Side-chain changes in a minibinder against a bacterial DUF159 family protein

The binder covered a mixed surface of the DUF159 family protein, comprising helical isoleucines and a tyrosine, a stretch bearing a phenylalanine and prolines, neighboring strands, and several lysines and arginines. All structures and outcomes were computed rather than measured, so each binding effect is a prediction.

Target sequence: MCGGAYFQYGDEFMRMYFPNPKAMLPVLKKDGSIELLPWGRRQKQPGFLPVTGWAKIESIYGGVWERYFPKPVKIPVLAFMEKDFEGQSHWYDLQKGQYIQGLVAKEGNERRVYVVTLEPEPEDAQIHSRWPRVVQNGERQINY

Starting binder sequence: MKELLEEYRRMVEKMSDKEIADLAIEVYLRMRKRMRAGEKFTDEDKILFYALMEEVDYDELEKQGRKRGMSDADMEEFYDIYGKALRFVFKNQ

A model of the two together, with the target as the first chain:
Amino acid sequence: MCGGAYFQYGDEFMRMYFPNPKAMLPVLKKDGSIELLPWGRRQKQPGFLPVTGWAKIESIYGGVWERYFPKPVKIPVLAFMEKDFEGQSHWYDLQKGQYIQGLVAKEGNERRVYVVTLEPEPEDAQIHSRWPRVVQNGERQINY
Amino acid sequence: MKELLEEYRRMVEKMSDKEIADLAIEVYLRMRKRMRAGEKFTDEDKILFYALMEEVDYDELEKQGRKRGMSDADMEEFYDIYGKALRFVFKNQ
């Protein structure tokens, strides 16, 4: 499963793709600043946190993440990418005030951010079997 | 409720890291007391706990927990109870 994110960090506009083991995602902090955290974990990367880029909402309901000190966070992206069943990439813009729901997990000094996913709405189910949870938040000024 | 969550988020935005960690522990202790009394958690506490944990600093939480004498077992219980709040808000968001 491939995923992508397009976001601003400082003066730069970045595209991150999950298959890249160095991929980072932006996490919005209370003061409006952005912290970049590793996007999940890959099989060959050392650590104890889950080997994936995503937190399925069903696994959250099942308590799977509670041992990892989970912190719900906002991932301020301009767009996210999903590949359709034919392998074509589709980029979806977020509206102002929308964020991707993230989950930061921790084990010792290991900290990673995961994208919360759920079953897509019917109109999006034609594209992919899982969809990032997009949330509407109160206005928080982002300091890039 | 979205309105209450947003109200708590606005409150938390104005709080220091110490205040957030302190209040998160107080909410845990209140919810633990209800749980041990066989009572259900209130929706208000679950939503507040979630809003606090959205912004809590891990190091500050550990620091304030240790100041309160919370053991590793207490911290495990803290996250178990917080997990119930997390699941509640995720299901109703």

The 93-residue binder had five helices. Helices 1 to 3 met target Lys30, Pro72, Lys74 and Arg140, helix 4 reached target Phe69 and Val104, and helix 5 lay across target Ile57, Ile60, Phe69, Pro70 and Pro72. Each step altered the best design so far and was compared with it.

1. For this binder, changing tyrosine 79 to tryptophan was predicted to help binding. In helix 5, Tyr79 had rested against target Phe69, whereas Trp79 reached target Pro70 as well. The larger indole ring plausibly covered more of this nonpolar loop. The change was carried forward.

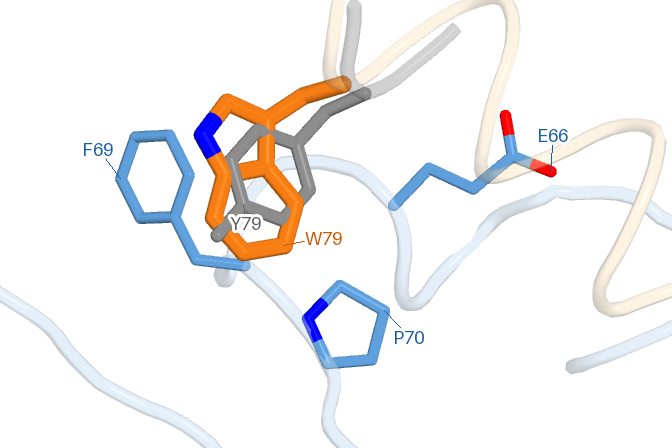
Tyrosine 79 to tryptophan beside target Glu66, Phe69 and Pro70, with the old side chain gray, the new one orange and target residues blue. Dashes in these pictures mark polar contacts in a single prediction; the text goes by what most predictions agree on, which may be fewer bonds.

2. In the computational screen, valine 12 to isoleucine was predicted to leave binding about unchanged. Both side chains only grazed target Lys30 from helix 1, so the extra carbon apparently found little to cover. Val12 was retained.

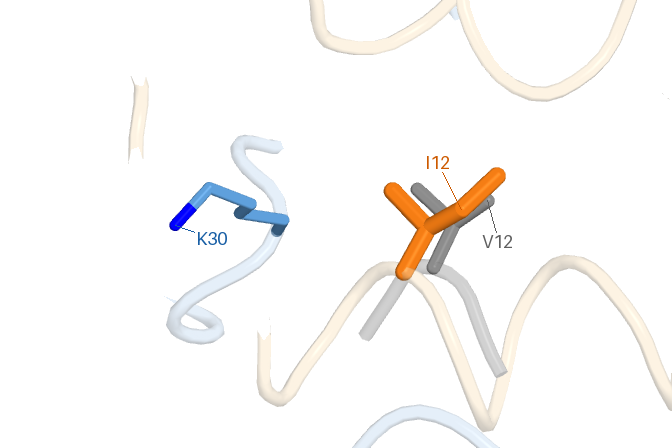
Valine 12 to isoleucine beside target Lys30.

3. The affinity prediction for arginine 9 to glutamate was a decline from the best design so far. In helix 1, Arg9 had placed a positive charge near target Lys74, and Glu9 formed a salt bridge with that lysine instead. Such a swap would ordinarily be favorable, so the contacts did not explain the result. Arg9 stayed.

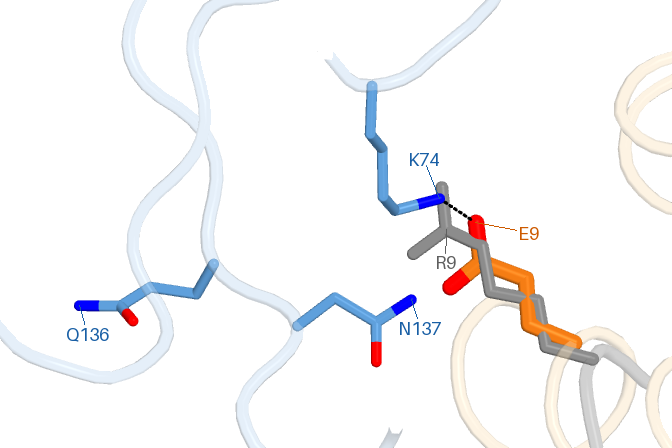
Arginine 9 to glutamate with target Lys74, Gln136 and Asn137.

4. With tyrosine 82 to asparagine and leucine 86 to isoleucine applied, predicted binding was enhanced. In helix 5, Asn82 kept the hydrogen bond to the backbone of target Pro70 but gave up the ring's packing there. Ile86 stayed against target Pro70 and Pro72 while losing target Ile60, and binder Phe90 lost contact with target Pro72. These losses offered no clear reason for the gain, and neither change could be credited alone. Both were carried forward.

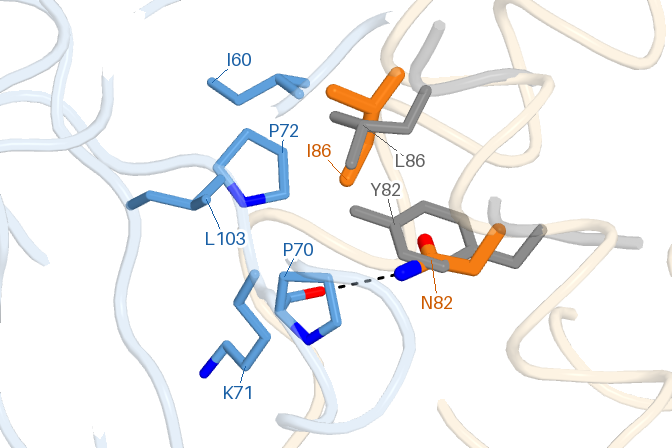
Tyrosine 82 to asparagine and leucine 86 to isoleucine with target Ile60, Pro70, Lys71, Pro72 and Leu103.

5. For this binder, isoleucine 86 to alanine was predicted to hinder binding severely. Ile86 had lain against target Pro70 and Pro72, and the alanine variant could not be placed reliably on the target. A methyl group was probably too small to cover the proline rings. Ile86 was kept.

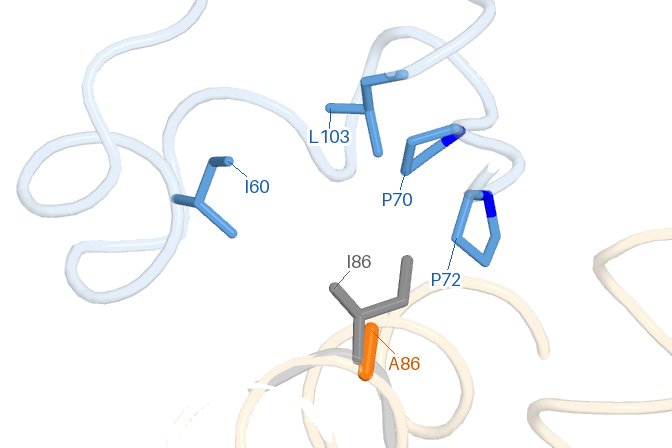
Isoleucine 86 to alanine, overlaid on the earlier design's pose, with target Ile60, Pro70, Pro72 and Leu103.

6. In the screen, tryptophan 79 to phenylalanine with phenylalanine 90 to glutamate was predicted to weaken binding greatly. No dependable bound arrangement emerged. Phe90, in helix 5, had nestled among target Ile57, Ile60, Gln101 and Val116, a largely nonpolar site where a carboxylate would likely be costly to bury. Its effect was not separated from that of replacing Trp79, and both changes were discarded.

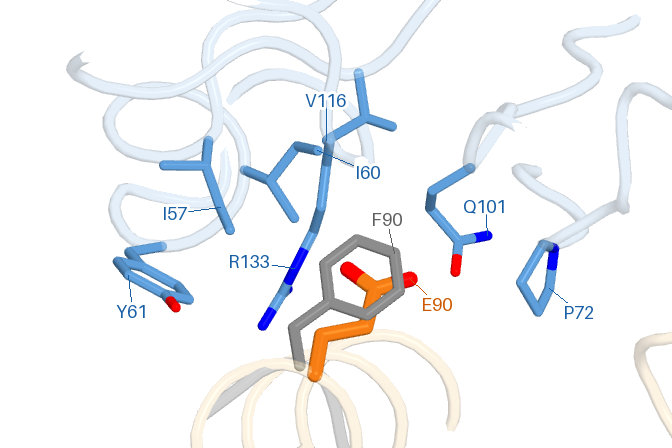
Phenylalanine 90 to glutamate, overlaid on the earlier design's pose, with target residues including Ile57, Ile60, Gln101 and Val116.

7. The affinity prediction for glutamate 13 to arginine showed little departure from the best design so far. This helix 1 position traded a salt bridge with target Arg140 for a like-charge pairing, but still leaned on that residue and now also on target Lys30. Binder Glu6 and Arg10 lost their respective repulsion and salt bridge with target Glu139. Gains and losses may have offset one another. Glu13 remained.

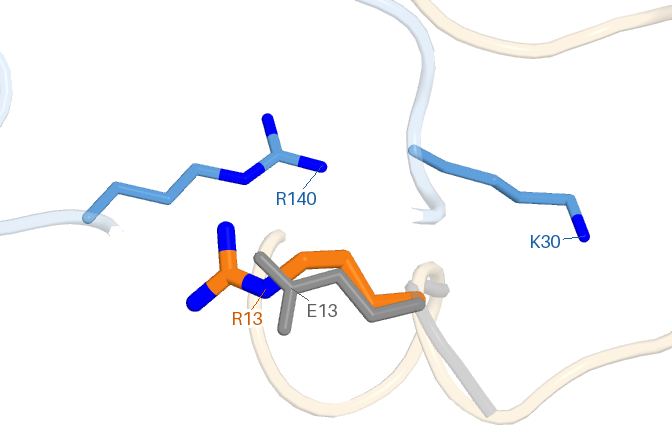
Glutamate 13 to arginine with target Lys30 and Arg140.

8. With aspartate 22 to asparagine applied, binding was expected to be roughly maintained. Neither residue made lasting contact with the target from helix 2, which probably explained why removing the charge mattered little. The change was not adopted.

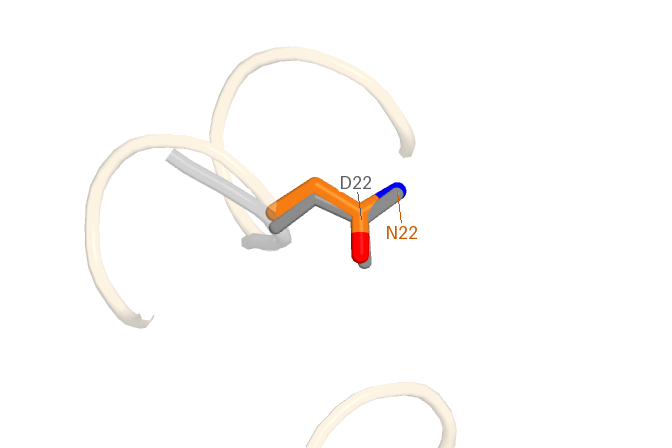
Aspartate 22 to asparagine, with no target residue near enough to be drawn.

9. For this binder, tryptophan 79 to tyrosine with phenylalanine 90 to leucine hindered modeled binding. Tyr79 lost contact with target Pro70. Leu90 lost target Val116 but added packing against target Arg133, and binder Tyr50 gained a hydrogen bond to target Gln101. Because the first change reversed step 1, the decline could not be assigned to leucine alone. Neither was kept.

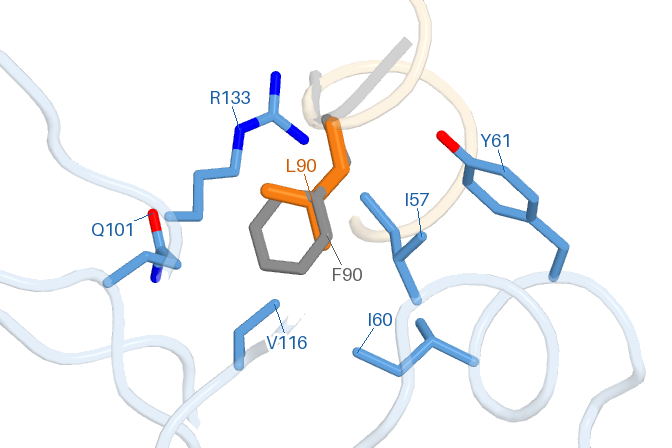
Phenylalanine 90 to leucine with target Ile57, Ile60, Tyr61, Gln101, Val116 and Arg133.

10. In the screen, glutamate 6 to methionine with lysine 91 to glutamine was predicted to leave binding essentially unchanged. Met6 removed a helix 1 negative charge near target Glu139 but only brushed that loop. In helix 5, Gln91 lay against target Tyr61 as lysine had, suggesting that this contact needed no charge. Binder Phe90 gained target Tyr61, while binder Arg87 lost target Ile60. The pair was set aside.

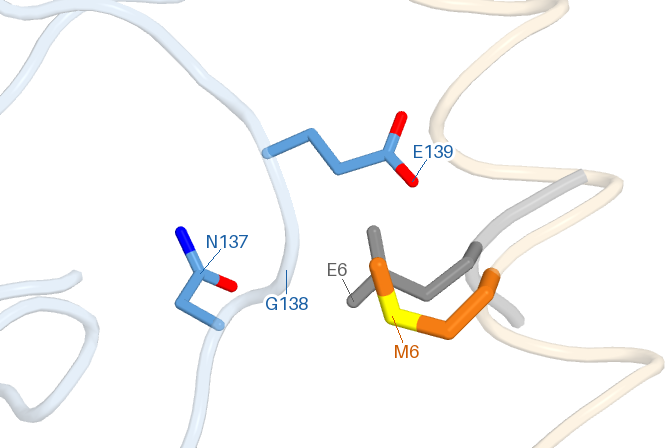
Glutamate 6 to methionine with target Asn137, Gly138 and Glu139.

11. Computed affinity for isoleucine 86 to leucine with phenylalanine 90 to leucine fell below that of the best design so far. Leu86 added contacts with target Ile60 and Leu103, Leu90 lost target Ile57 and Val116, and binder Tyr50 again hydrogen-bonded to target Gln101. Poorer filling of the Phe90 site was a plausible cause, although the pair also undid part of step 4. Neither change was retained.

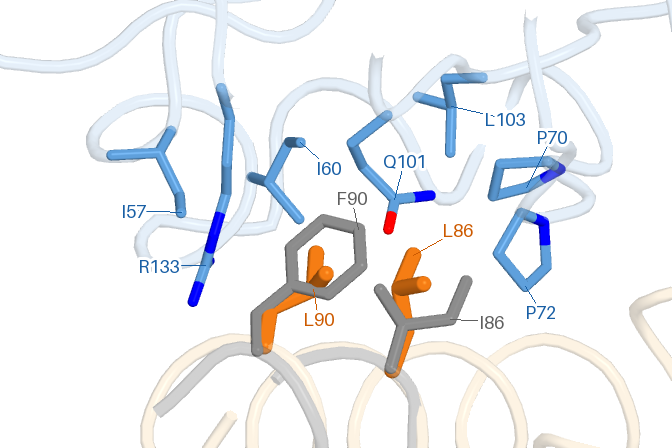
Isoleucine 86 to leucine and phenylalanine 90 to leucine with target residues including Ile57, Ile60, Pro70, Pro72 and Leu103.

12. With methionine 53 to isoleucine and tryptophan 79 to valine applied, predicted binding was about maintained. In helix 3, Ile53 settled against target Lys71, which methionine had only skimmed. Val79 kept target Phe69 but lost Pro70, while binder Leu61 and Phe78 gained contact with Phe69, perhaps compensating for the smaller side chain. Among other shifts, binder Glu54 lost its salt bridge to target Lys74. The pair was not carried forward.

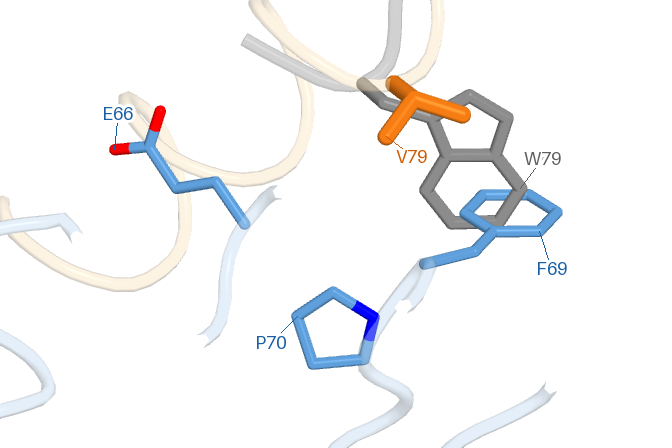
Tryptophan 79 to valine with target Glu66, Phe69 and Pro70.

13. For this binder, tyrosine 58 to tryptophan with tryptophan 79 to phenylalanine was computed to hinder binding greatly. From helix 4, Tyr58 had hydrogen-bonded to the backbones of target Phe69 and Val104. Trp58 still touched target Lys71, Val104, Lys106 and Arg111, but lost those bonds and the packing against Phe69. Phe79 no longer reached target Pro70. Loss of the tyrosine hydroxyl was a likely contributor, though untested alone. Both changes were rejected.

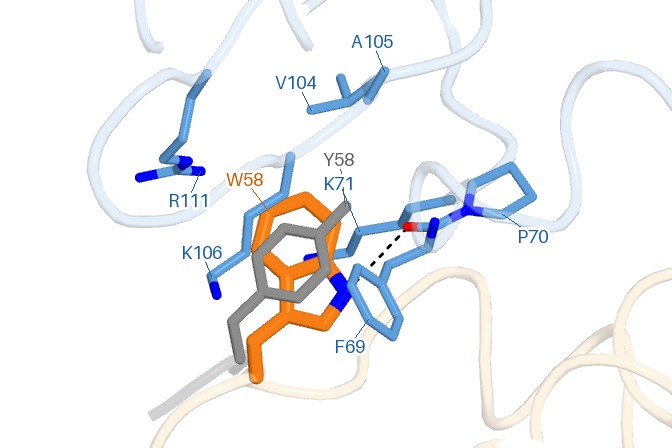
Tyrosine 58 to tryptophan with target residues including Phe69, Lys71, Val104, Lys106 and Arg111.

14. In the screen, isoleucine 86 to lysine with arginine 87 to lysine was predicted to weaken binding sharply. The variant's position on the target was uncertain. Lys86 introduced a charge where isoleucine had covered the target prolines, and Lys87 replaced a helix 5 arginine that had touched target Ile60 and Tyr61 and paired with target Glu66. Either could have contributed, and neither was kept.

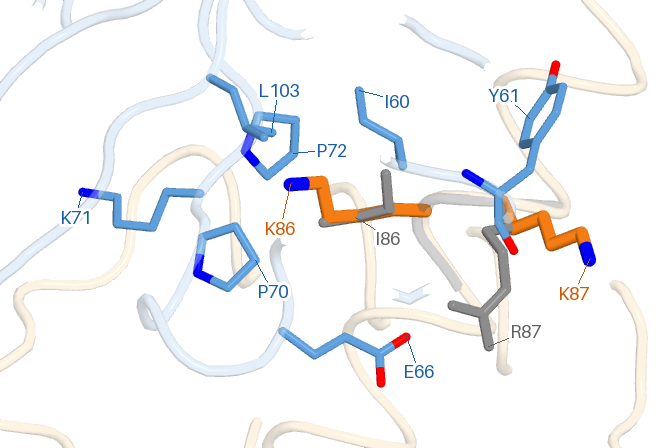
Isoleucine 86 to lysine and arginine 87 to lysine, overlaid on the earlier design's pose, with target residues including Ile60, Tyr61, Glu66, Pro70 and Pro72.

15. The affinity prediction for tryptophan 79 to phenylalanine with isoleucine 86 to alanine was a steep decline. Both replaced residues had contacted target Pro70, and the variant gave no trustworthy complex. Ala86 alone had done the same in step 5, so it was probably sufficient here, and little could be inferred about Phe79. The pair was discarded.

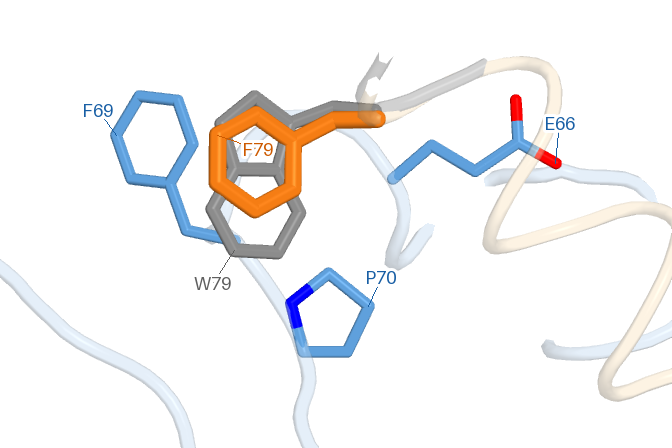
Tryptophan 79 to phenylalanine, overlaid on the earlier design's pose, with target Glu66, Phe69 and Pro70.

16. With glutamate 13 to arginine and phenylalanine 90 to tyrosine applied, binding was expected to be reduced. Arg13 again lost the salt bridge to target Arg140, nearby charge contacts with target Glu139 disappeared, and binder Asp17 paired with target Lys30. Tyr90 preserved the contacts of phenylalanine and added a hydrogen bond to target Gln101. Since Arg13 alone had been about neutral, tyrosine was the likelier cause, perhaps because the new bond did not repay burial of a hydroxyl. Neither change was adopted.

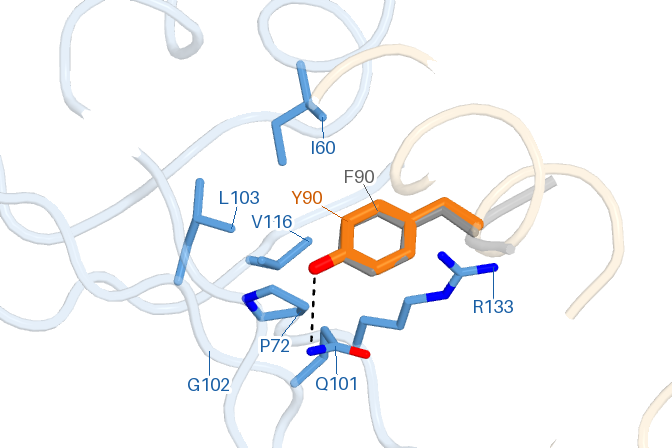
Phenylalanine 90 to tyrosine with target residues including Ile60, Gln101, Val116 and Arg133.

17. For this binder, glutamate 54 to arginine was predicted to hinder binding severely. This helix 3 position still touched target Pro72, but its salt bridge with target Lys74 became a like-charge encounter. Among wider shifts, binder Tyr58 lost its hydrogen bond to target Val104, and binder Arg9 approached target Arg140. The bridge had vanished without a net penalty in step 12, so repulsion and the wider disturbance seemed the better explanation. Glu54 stayed.

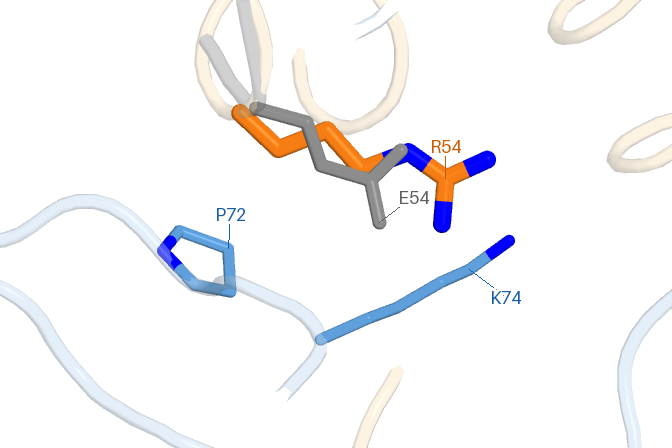
Glutamate 54 to arginine with target Pro72 and Lys74.

18. In the screen, tryptophan 79 to methionine was predicted to leave binding about unchanged. Met79 held target Phe69 but not Pro70, while binder Leu61, Met75 and Phe78 closed in on Phe69. Contacts with target Glu139 and the packing of binder Val56 against target Lys71 were lost. As in step 12, neighboring nonpolar residues may have substituted for the indole. Trp79 was retained.

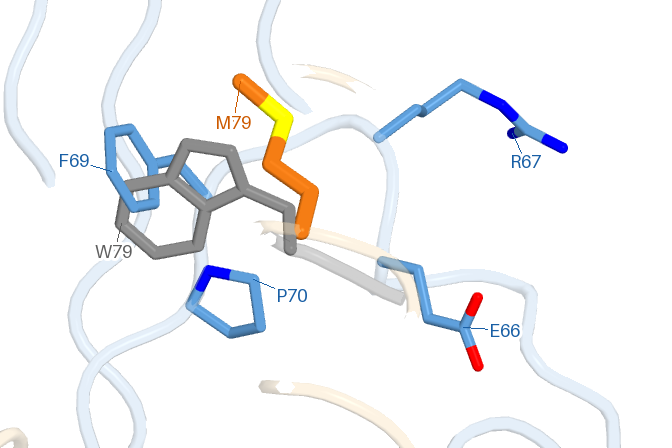
Tryptophan 79 to methionine with target Glu66, Arg67, Phe69 and Pro70.

The best design overall came from step 4 and combined tyrosine 79 to tryptophan, tyrosine 82 to asparagine and leucine 86 to isoleucine. It was predicted to bind far better than the starting design, and its interface was modeled with confidence.

Final binder sequence: MKELLEEYRRMVEKMSDKEIADLAIEVYLRMRKRMRAGEKFTDEDKILFYALMEEVDYDELEKQGRKRGMSDADMEEFWDINGKAIRFVFKNQ

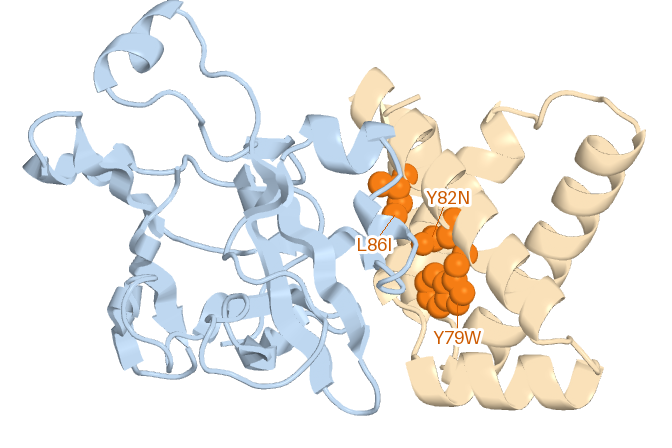
The final complex, with the target pale blue, the binder pale orange and side chains differing from the start as orange spheres.

Against this target, the predictions favored well-fitted nonpolar side chains on binder helix 5: isoleucine at 86, accompanied by Asn82, against target Pro70 and Pro72, and phenylalanine at 90 against target Ile57, Ile60 and Val116. They disfavored designs with alanine or lysine at 86 and glutamate, leucine or tyrosine at 90, although only alanine was tested alone. Binder position 79, over target Phe69, was more tolerant: tryptophan surpassed tyrosine, and methionine, or valine alongside Ile53, did about as well as tryptophan.

Elsewhere, the predictions favored keeping binder Tyr58, with its hydrogen bonds to the target backbone, and glutamate rather than arginine at 54, beside target Lys74. The changes tried at binder positions 6, 12, 13, 22 and 91 appeared to matter little. An added salt bridge or hydrogen bond, as with binder Glu9 or Tyr90, did not ensure better predicted binding.